Engineer: We start from an antibody Fv against a zinc-ribbon domain containing protein from Burkholderiales. Residues are numbered sequentially along each chain.

Target: MSTLIDRTKWSDASRRSSGHYDAQATEYEGIRCQCRKCTRSFVFSAEEQKTTYEVEKRFVWYLPKYCKECIDGD
Starting design: VH: EVQLLESGGGLVQPGGSLRLSCAASGFNFKKSAMSWVRQAPGKGLEWVSAIAQNGGNIYYADSVKGRFTISRDNSKNTLYLQMNSLRAEDTAVYYCAKDRFRFRILDFWGQGTLVTVSS VL: DIVMTQSPDSLAVSLGERATINCKSSQSLYFEVNSDNALAWYQQKPGQPPKLLIYWAQLRASGVPDRFSGSGSGTDFTLTISSLQAEDVAVYYCQQSYHSLYTFGQGTKVEIK

Computed backbone of the complex, before any changes:
């Protein structure tokens, strides 16, 4: 599966953003996050990042608050 | 397990130069941003410079811009700080720190190396 | 630059008592996309390098005891040590993590009364 960054598919705000993603990065890499419900560590995967930033067009400052097991609508 | 070892500190006259090195181990250096932070004797922390994983972003505090150059060699797991035109106010312990770029936090710090700029 | 101002400059607290340290930023550290505040706290014990305690105002770093907690939003933040232990004697620094030019507060020294 390709985890290559396609910045042309980022939102306009994300493309204008400086300093929130390495300007020379060519691939997404997993980011270890802490779940705010169960406090356990989880990974925001490269594949999830590609969907989040390129398909869903969320701003690249976004990082998830909850692991998959603890996700709720709040 | 994460280890950061700074070196290259010492005594230098104003206007002189020093090159600091930071040897990293126990983590994937090439996938981590890095920062330099300094602390003058008896004073607080002052961030100096940061460099992204691939060098795509480089930042300097205004107090050192134009005089200091941060660089990295990912093949040697080593971070560098070239310090030129040194001034007395640059006297400090210089810490190398692992930088979680996406969070803009410094989650592991070395023991530091002392730089003394004195006539 | 975002200026970080801590209060008090020092405090003395009895063992087992609550210590409270305040940090104020010159501009808001809130970022809307995540509904988080970009503030970190560090502990520096005598003769040691700093250690990350809290990030994004409220998240404890790995291995940090439950007695350390962070709160606040916008421009006003607090680090609380719910029951001070002897090993908590240190200088504590806040750091804004909003801007790529990181800045620290001046530090707050915590001592045993």
């Amino acid at each position: 599966m390709s985890t290559l960054i396609d910045r042309t598919k980022w939102s306009d705000a994300s493309r204008r953003s400086s300093g929130h993603y390495d300007a020379q990065a060519t691939e997404y890499e997993g980011i270890r996050c802490q779940c705010r419900k169960c406090t356990r560590s989880f990974v925001f995967s490269a594949e999830e990042q590609k969907t989040t930033y390129e398909v869903e067009k969320r701003f690249v400052w976004y990082l998830p608050k909850y692991c998959k097991e603890c996700i709720d609508g709040d | 397990e994460v280890q950061l070892l700074e070196s290259g500190g010492g005594l230098v006259q104003p206007g002189g130069s020093l090159r600091l090195s930071c040897a990293a181990s126990g983590f994937n250096f090439k996938k981590s941003a890095m920062s330099w932070v300094r602390q003058a004797p008896g004073k607080g922390l002052e961030w100096v410079s940061a460099i992204a994983q691939n060098g795509g972003n480089i930042y300097y505090a205004d107090s050192v811009k134009g005089r200091f150059t941060i660089s990295r060699d990912n093949s040697k797991n080593t971070l560098y700080l070239q310090m030129n035109s040194l001034r007395a106010e640059d006297t400090a312990v210089y810490y190398c720190a692992k930088d979680r770029f996406r969070f803009r936090i410094l989650d592991f710090w070395g023991q530091g190396t002392l730089v003394t700029v004195s006539s | 630059d975002i200026v970080m101002t801590q209060s008090p400059d020092s405090l003395a607290v009895s063992l087992g008592e609550r210590a409270t340290i305040n940090c104020k930023s010159s501009q808001s550290l809130y970022f809307e996309v995540n509904s988080d505040n970009a503030l970190a706290w560090y502990q520096q014990k005598p003769g040691q390098p700093p250690k990350l305690l809290i990030y994004w105002a409220q998240l404890r770093a790995s291995g940090v005891p439950d007695r350390f907690s962070g709160s606040g939003s916008g421009t006003d933040f607090t680090l609380t040590i719910s029951s001070l232990q002897a090993e908590d004697v240190a200088v504590y620094y806040c750091q804004q993590s909003y801007h790529s030019l990181y800045t620290f507060g001046q530090g707050t020294k915590v001592e045993i009364k």

How does it sit?

Analyst: Every structure and outcome we discuss is a model's prediction, not a laboratory result. In the modelled pose, the heavy chain covers the target's G19–D22 loop and reaches I31 and R32. Heavy-chain R102 is the busiest residue, with hydrogen bonds to Y53 and to the backbone of H20 and V60. The light chain surrounds the target's F59–L63 stretch, while its D36 forms a salt bridge with the target's R36. This design is the first parent sequence.

Engineer: Take a mutant with heavy-chain N54D and light-chain S35D. N54 hydrogen-bonds to the target's D22 through both backbone and side chain; S35 only grazes K65. Does the pair bring about stronger predicted binding than the parent sequence?

Analyst: No, predicted binding weakens greatly, and the parent sequence stays. D35 gains a salt bridge with K65, but D54 now sits beside D22, also touching Q24. Two like charges probably repel there, though the pair doesn't show how much each mutation costs.

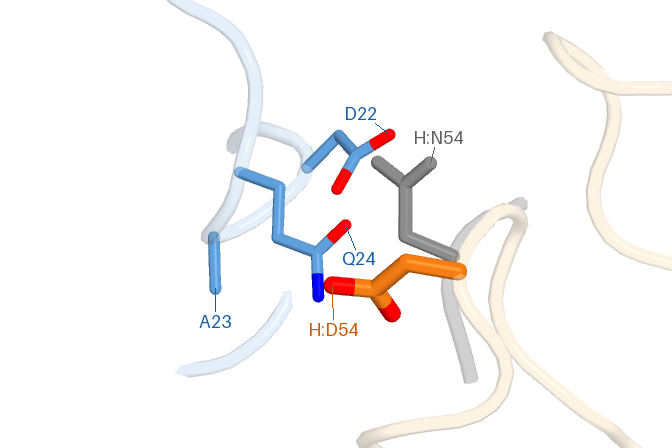
Heavy-chain N54D near the target's D22, A23 and Q24, with the old side chain gray, the new one orange and target residues blue. Throughout, dashed lines are the polar contacts of just the one model drawn; the text goes by what most predictions agree on, which may be fewer bonds.

Engineer: Next, heavy-chain A52S with light-chain D36N. A52 touches the target's D22, and D36 holds the salt bridge with R36. Does this reduce how well the binder is predicted to hold the target?

Analyst: Yes, the predicted hold is much reduced, so the parent sequence is unchanged. S52 adds a hydrogen bond to D22, yet N36 merely brushes R36. Asparagine has no charge to pair with arginine, a likely part of the loss, but the two mutations aren't separated.

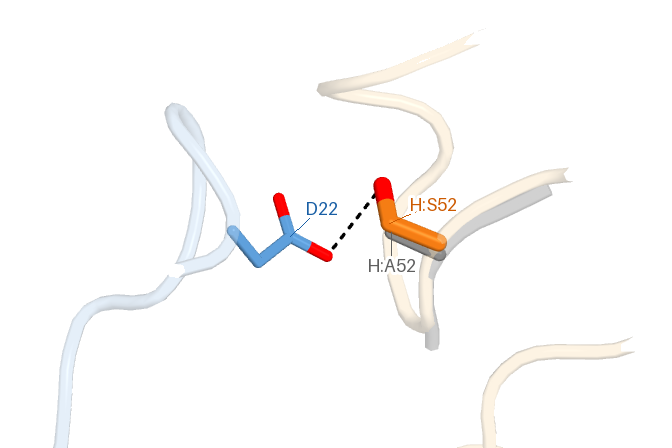
Heavy-chain A52S and the target's D22.

Engineer: Heavy-chain G56V and light-chain N34S come together. G56 gives a backbone hydrogen bond to D22. N34 touches the target's Y62 and L63, and hydrogen-bonds to the backbone of L63 and, through its own backbone, to K65. Does this make a better binder?

Analyst: No, a far worse one by prediction; the parent sequence stands. The model offers no dependable pose for this mutant, so there are no new contacts to explain the drop or to divide it between the mutations.

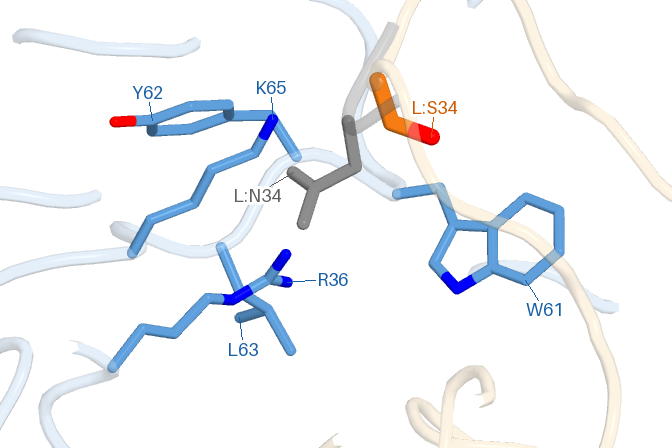
Light-chain N34S with the target's R36, W61, Y62, L63 and K65.

Engineer: Now heavy-chain G56N plus light-chain V33L. G56 has that backbone bond to D22, and V33 touches the target's F59, W61 and Y62. Is this mutant predicted to be better, worse or the same?

Analyst: Much worse, and it is set aside. L33 keeps only F59, and N56 finds no steady partner. Leucine's larger side chain may fit this aromatic patch less well than valine's, but G56N could equally be to blame.

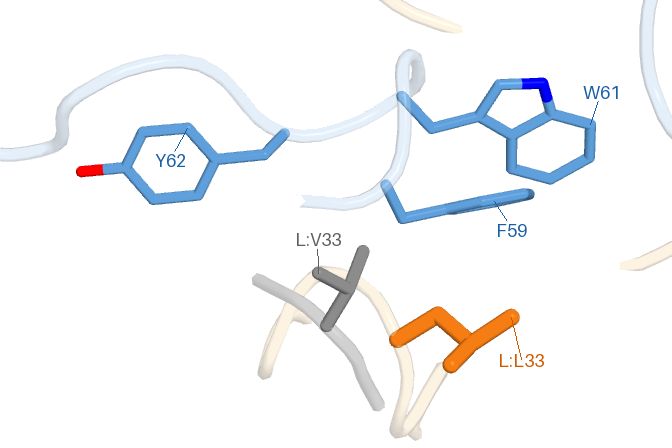
Light-chain V33L beside the target's F59, W61 and Y62.

Engineer: Light-chain D36I is a single mutation at the salt bridge with the target's R36. Does it bring about stronger predicted binding?

Analyst: No, predicted binding is far weaker, so the parent sequence remains. The pose can't be trusted in detail, but isoleucine carries no charge to answer R36. With nothing else changed, the loss belongs to this position.

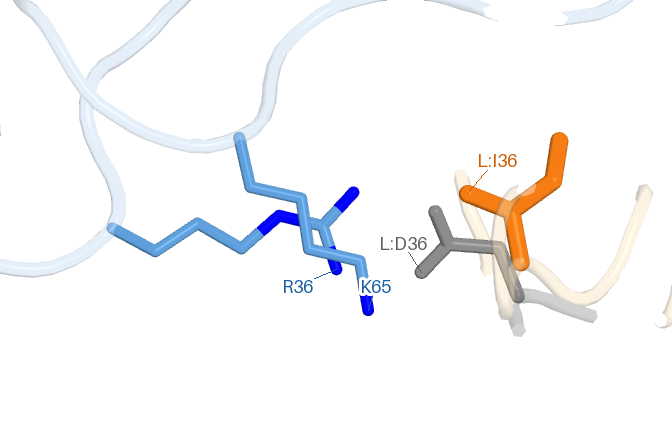
Light-chain D36I with the target's R36 and K65.

Engineer: Consider heavy-chain F101W and R104Y. F101 touches the target's G19, H20 and Y21, while R104 hydrogen-bonds to the backbone of G19. Does the pair reduce the predicted hold?

Analyst: Yes, severely, and neither mutation is kept. Y104 preserves the bond to G19's backbone, but W101 scarcely meets G19 and loses H20 and Y21. Tryptophan may be too bulky for this spot, though the mutations weren't tested apart.

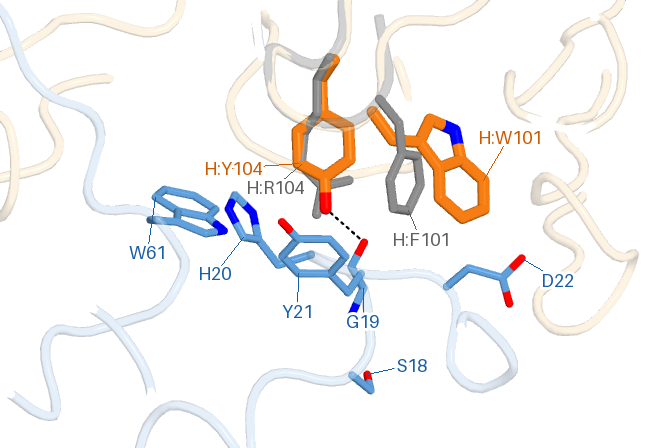
Heavy-chain F101W and R104Y around the target's S18, G19, H20, Y21, D22 and W61.

Engineer: Heavy-chain R102F changes the busiest residue: hydrogen bonds to Y53 and the backbone of H20 and V60, plus contact with Y21 and I31. Does it make a better binder?

Analyst: No, a much worse one is predicted, and the parent sequence holds its place. F102 rests against H20 and I31, but all three hydrogen bonds vanish. Phenylalanine's side chain can't form such bonds, which probably accounts for much of the loss.

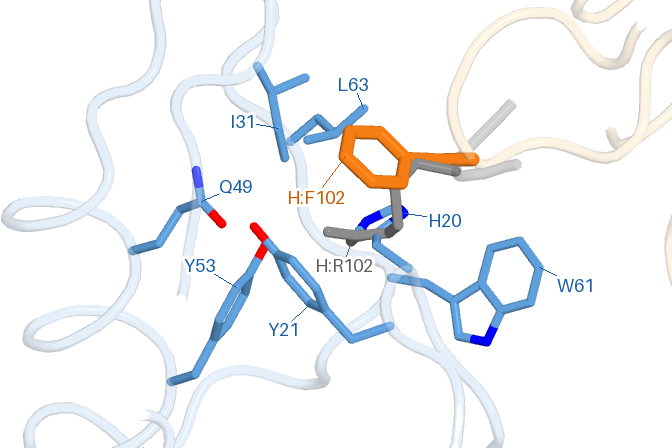
Heavy-chain R102F with the target's H20, Y21, I31, Q49, Y53, W61 and L63.

Engineer: Heavy-chain K31H and A52Y are next. K31 touches the target's E29, and A52 touches D22. Better, worse or the same?

Analyst: Better, by prediction, so this mutant becomes the parent sequence. H31 still meets E29. Y52 touches G19 and D22 and hydrogen-bonds to G19's backbone. Tyrosine's larger, polar ring offers more contact than alanine, a plausible source of the gain, but K31H may contribute too.

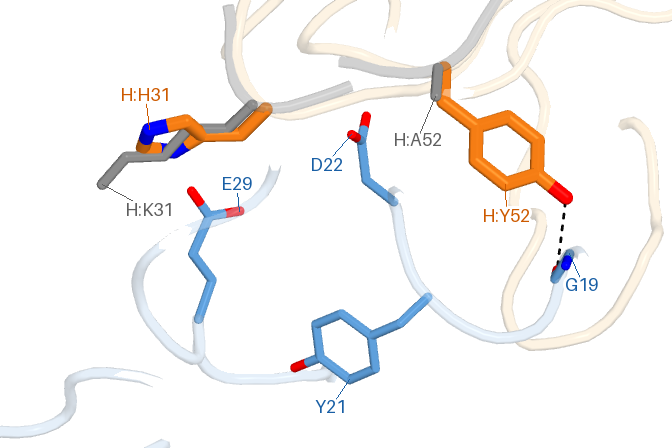
Heavy-chain K31H and A52Y with the target's G19, Y21, D22 and E29.

Engineer: On that new parent sequence, light-chain F31W replaces a residue lying against the target's W61. Does it bring about stronger predicted binding?

Analyst: No, predicted binding drops sharply, and F31 stays. W31 keeps W61 and even adds H20, while light-chain A38 loses its touch on W61. That small exchange doesn't really explain so large a fall.

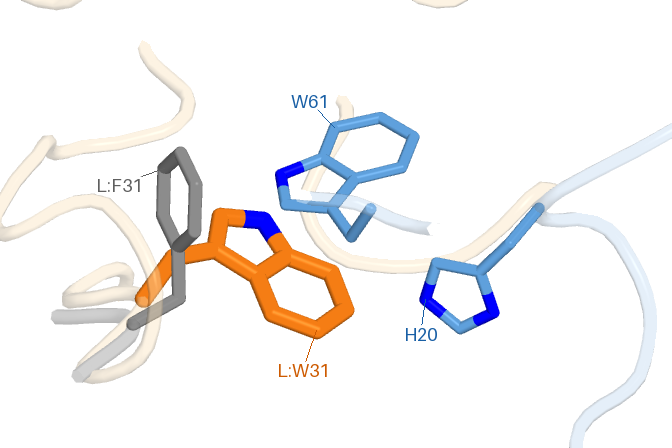
Light-chain F31W with the target's H20 and W61.

Engineer: Heavy-chain G55P and light-chain F31L arrive together. G55 only skims D22 and Q24; F31 lies against W61. Does this reduce the predicted hold?

Analyst: Yes, by a wide margin, so the parent sequence is kept. No reliable pose emerges. Leucine lacks the aromatic ring that faces W61, which may matter, but G55P could also be responsible.

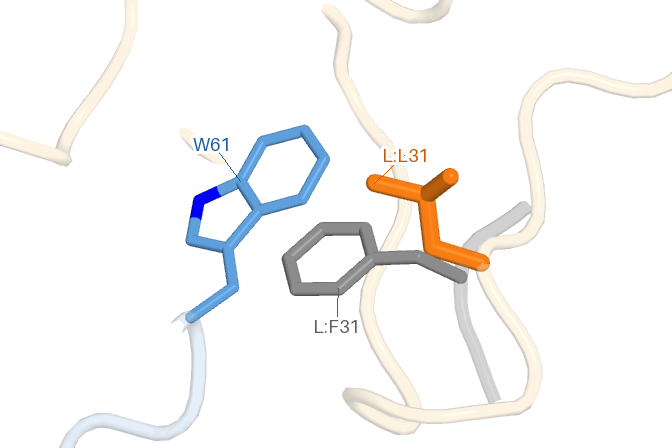
Light-chain F31L and the target's W61.

Engineer: What about heavy-chain R104L with light-chain D36A? R104 hydrogen-bonds to G19's backbone, and D36 pairs with the target's R36. Does the mutant make a better binder?

Analyst: No, a far worse one by prediction; both original residues remain. The pose is again unreliable. Alanine can't supply the charge that R36 meets in the parent sequence, a likely cost, while R104L's share is unknown.

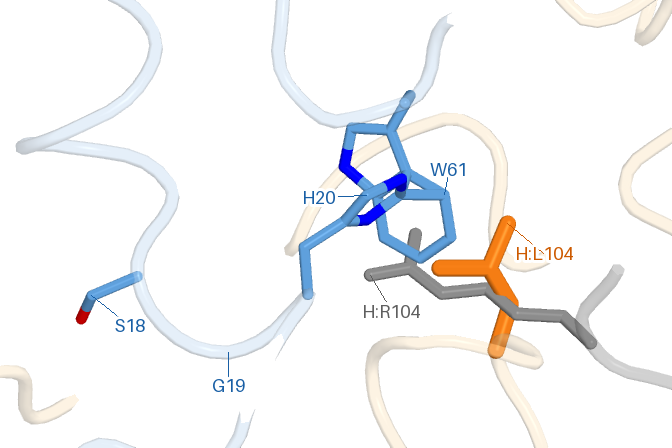
Heavy-chain R104L near the target's S18, G19, H20 and W61.

Engineer: Heavy-chain F103H stands alone. F103 touches the target's I31 and L63. Is the mutant predicted to be better, worse or the same?

Analyst: Much worse, so F103 stays. H103 keeps L63 but loses I31, and heavy-chain R100 drops its hydrogen bond to R32's backbone. Histidine is more polar than phenylalanine, probably a poorer match for these greasy neighbours.

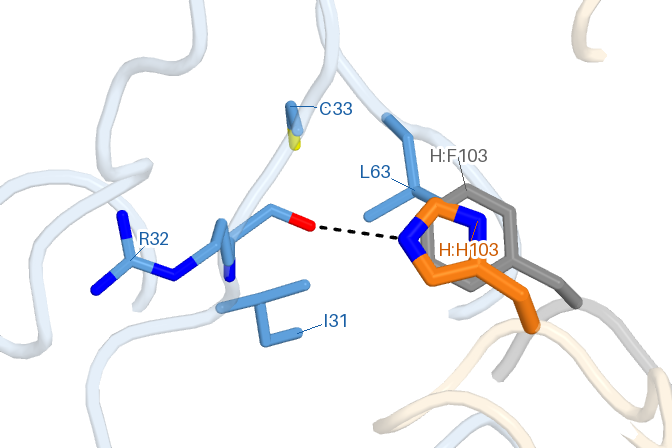
Heavy-chain F103H with the target's I31, R32, C33 and L63.

Engineer: Heavy-chain F101Y returns to a residue that now touches the target's H20 and Y21. Does it bring about stronger predicted binding?

Analyst: Yes, stronger binding is predicted, and Y101 joins the parent sequence. It keeps H20 and Y21 and adds a hydrogen bond to D22's backbone. The added hydroxyl group, which phenylalanine lacks, is the likely reason.

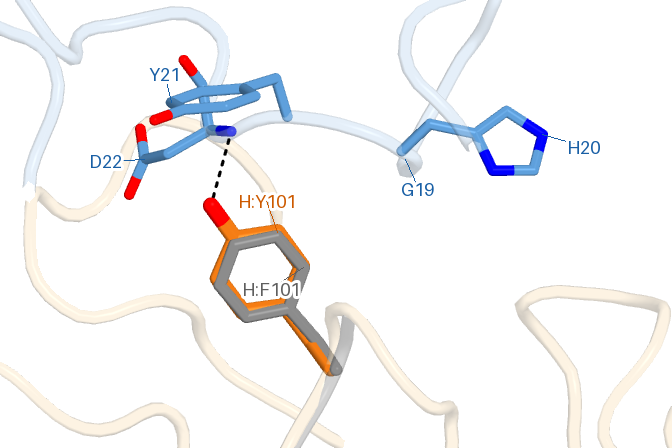
Heavy-chain F101Y with the target's G19, H20, Y21 and D22.

Engineer: With Y101 in place, heavy-chain R100W replaces an arginine that hydrogen-bonds to the backbone of the target's R32. Does this reduce the predicted hold?

Analyst: No, the predicted hold is about the same, so the parent sequence keeps R100. W100 gives up that bond and touches L63 instead. Y101 loses its H20, Y21 and D22 contacts but reaches I31, while Y52 gains Y21. The gains and losses may roughly cancel.

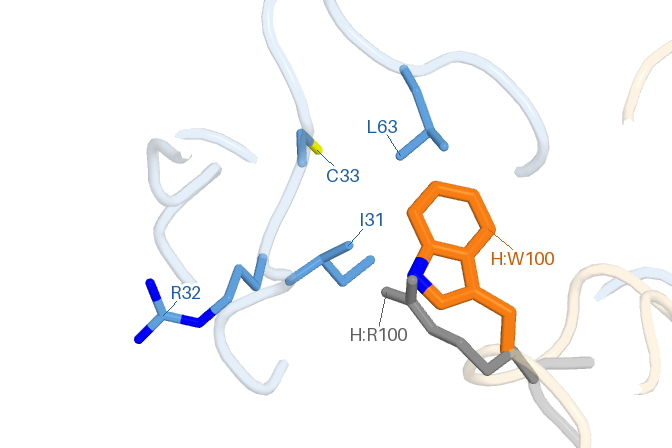
Heavy-chain R100W with the target's I31, R32, C33 and L63.

Engineer: Heavy-chain G56N and R102I are paired. G56 now just skims D22, A23 and Q24; R102 keeps its three hydrogen bonds and touches Y21, I31 and L63. Does this make a better binder?

Analyst: No, a much worse one is predicted, and the parent sequence is untouched. N56 gains a hydrogen bond to Q24, but I102 has only H20, I31 and L63 to touch. Like phenylalanine, isoleucine can't replace arginine's hydrogen bonds, a probable cause, though G56N may add to it.

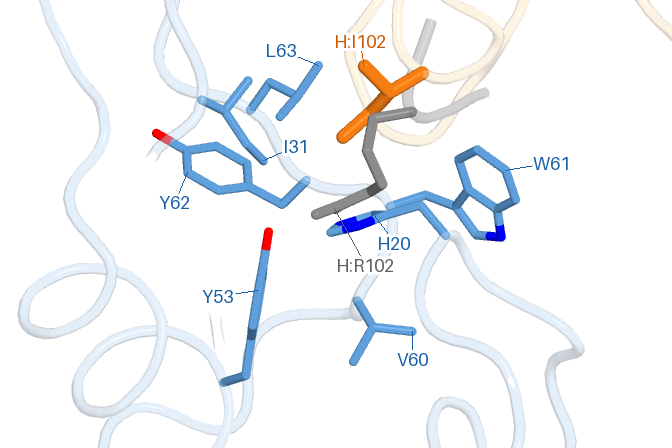
Heavy-chain R102I with the target's H20, I31, Y53, V60, W61, Y62 and L63.

Engineer: Heavy-chain Y52D and R104F come together. Y52 touches G19 and D22 and bonds to G19's backbone; R104 hydrogen-bonds to the backbone of S18 and G19. Better, worse or the same?

Analyst: Far worse, by prediction, so neither is carried forward. No trustworthy pose is available. Aspartate would bring negative charge towards D22, a possible penalty, but R104F may matter as much.

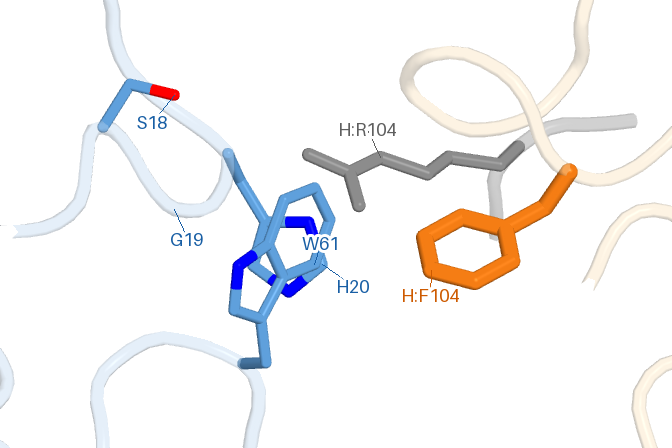
Heavy-chain R104F near the target's S18, G19, H20 and W61.

Engineer: Which design finishes as the best?

Analyst: The parent sequence carrying heavy-chain K31H, A52Y and F101Y, which is predicted to bind better than the starting design.

Final design: VH: EVQLLESGGGLVQPGGSLRLSCAASGFNFKHSAMSWVRQAPGKGLEWVSAIYQNGGNIYYADSVKGRFTISRDNSKNTLYLQMNSLRAEDTAVYYCAKDRYRFRILDFWGQGTLVTVSS VL: DIVMTQSPDSLAVSLGERATINCKSSQSLYFEVNSDNALAWYQQKPGQPPKLLIYWAQLRASGVPDRFSGSGSGTDFTLTISSLQAEDVAVYYCQQSYHSLYTFGQGTKVEIK

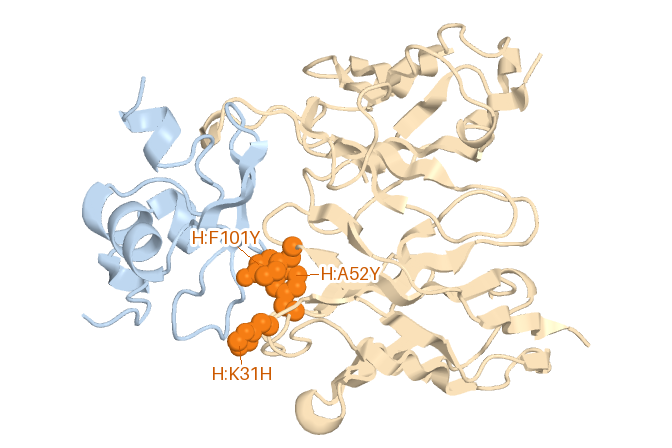
The whole final complex, with the target pale blue, the binder pale orange and the side chains that differ from the start as orange spheres.

Engineer: So what does this target want from a binder?

Analyst: The predictions favor an arginine at heavy-chain 102, for its hydrogen bonds to Y53 and the backbone of H20 and V60; phenylalanine fails there alone, and isoleucine fails alongside G56N. They also favor an acid at light-chain 36 to pair with the target's R36: isoleucine fails alone, asparagine and alanine in company.

Around the G19–D22 loop, polar aromatics look best. Tyrosine helps at heavy-chain 101, and probably at 52, where it arrived with K31H. Extra negative charge near D22 is best avoided, though N54D and Y52D were each tested with a partner.

Greasy aromatics suit heavy-chain 103, against I31 and L63, and light-chain 31, against W61, where even tryptophan is predicted to be worse than phenylalanine. Heavy-chain 100 is more tolerant, with arginine and tryptophan about equal.

Elsewhere, caution is wiser than a rule. Changes at heavy-chain 56 and 104 and light-chain 33 and 34 always accompany predicted losses, but never alone, so keeping the original residues is the safer choice.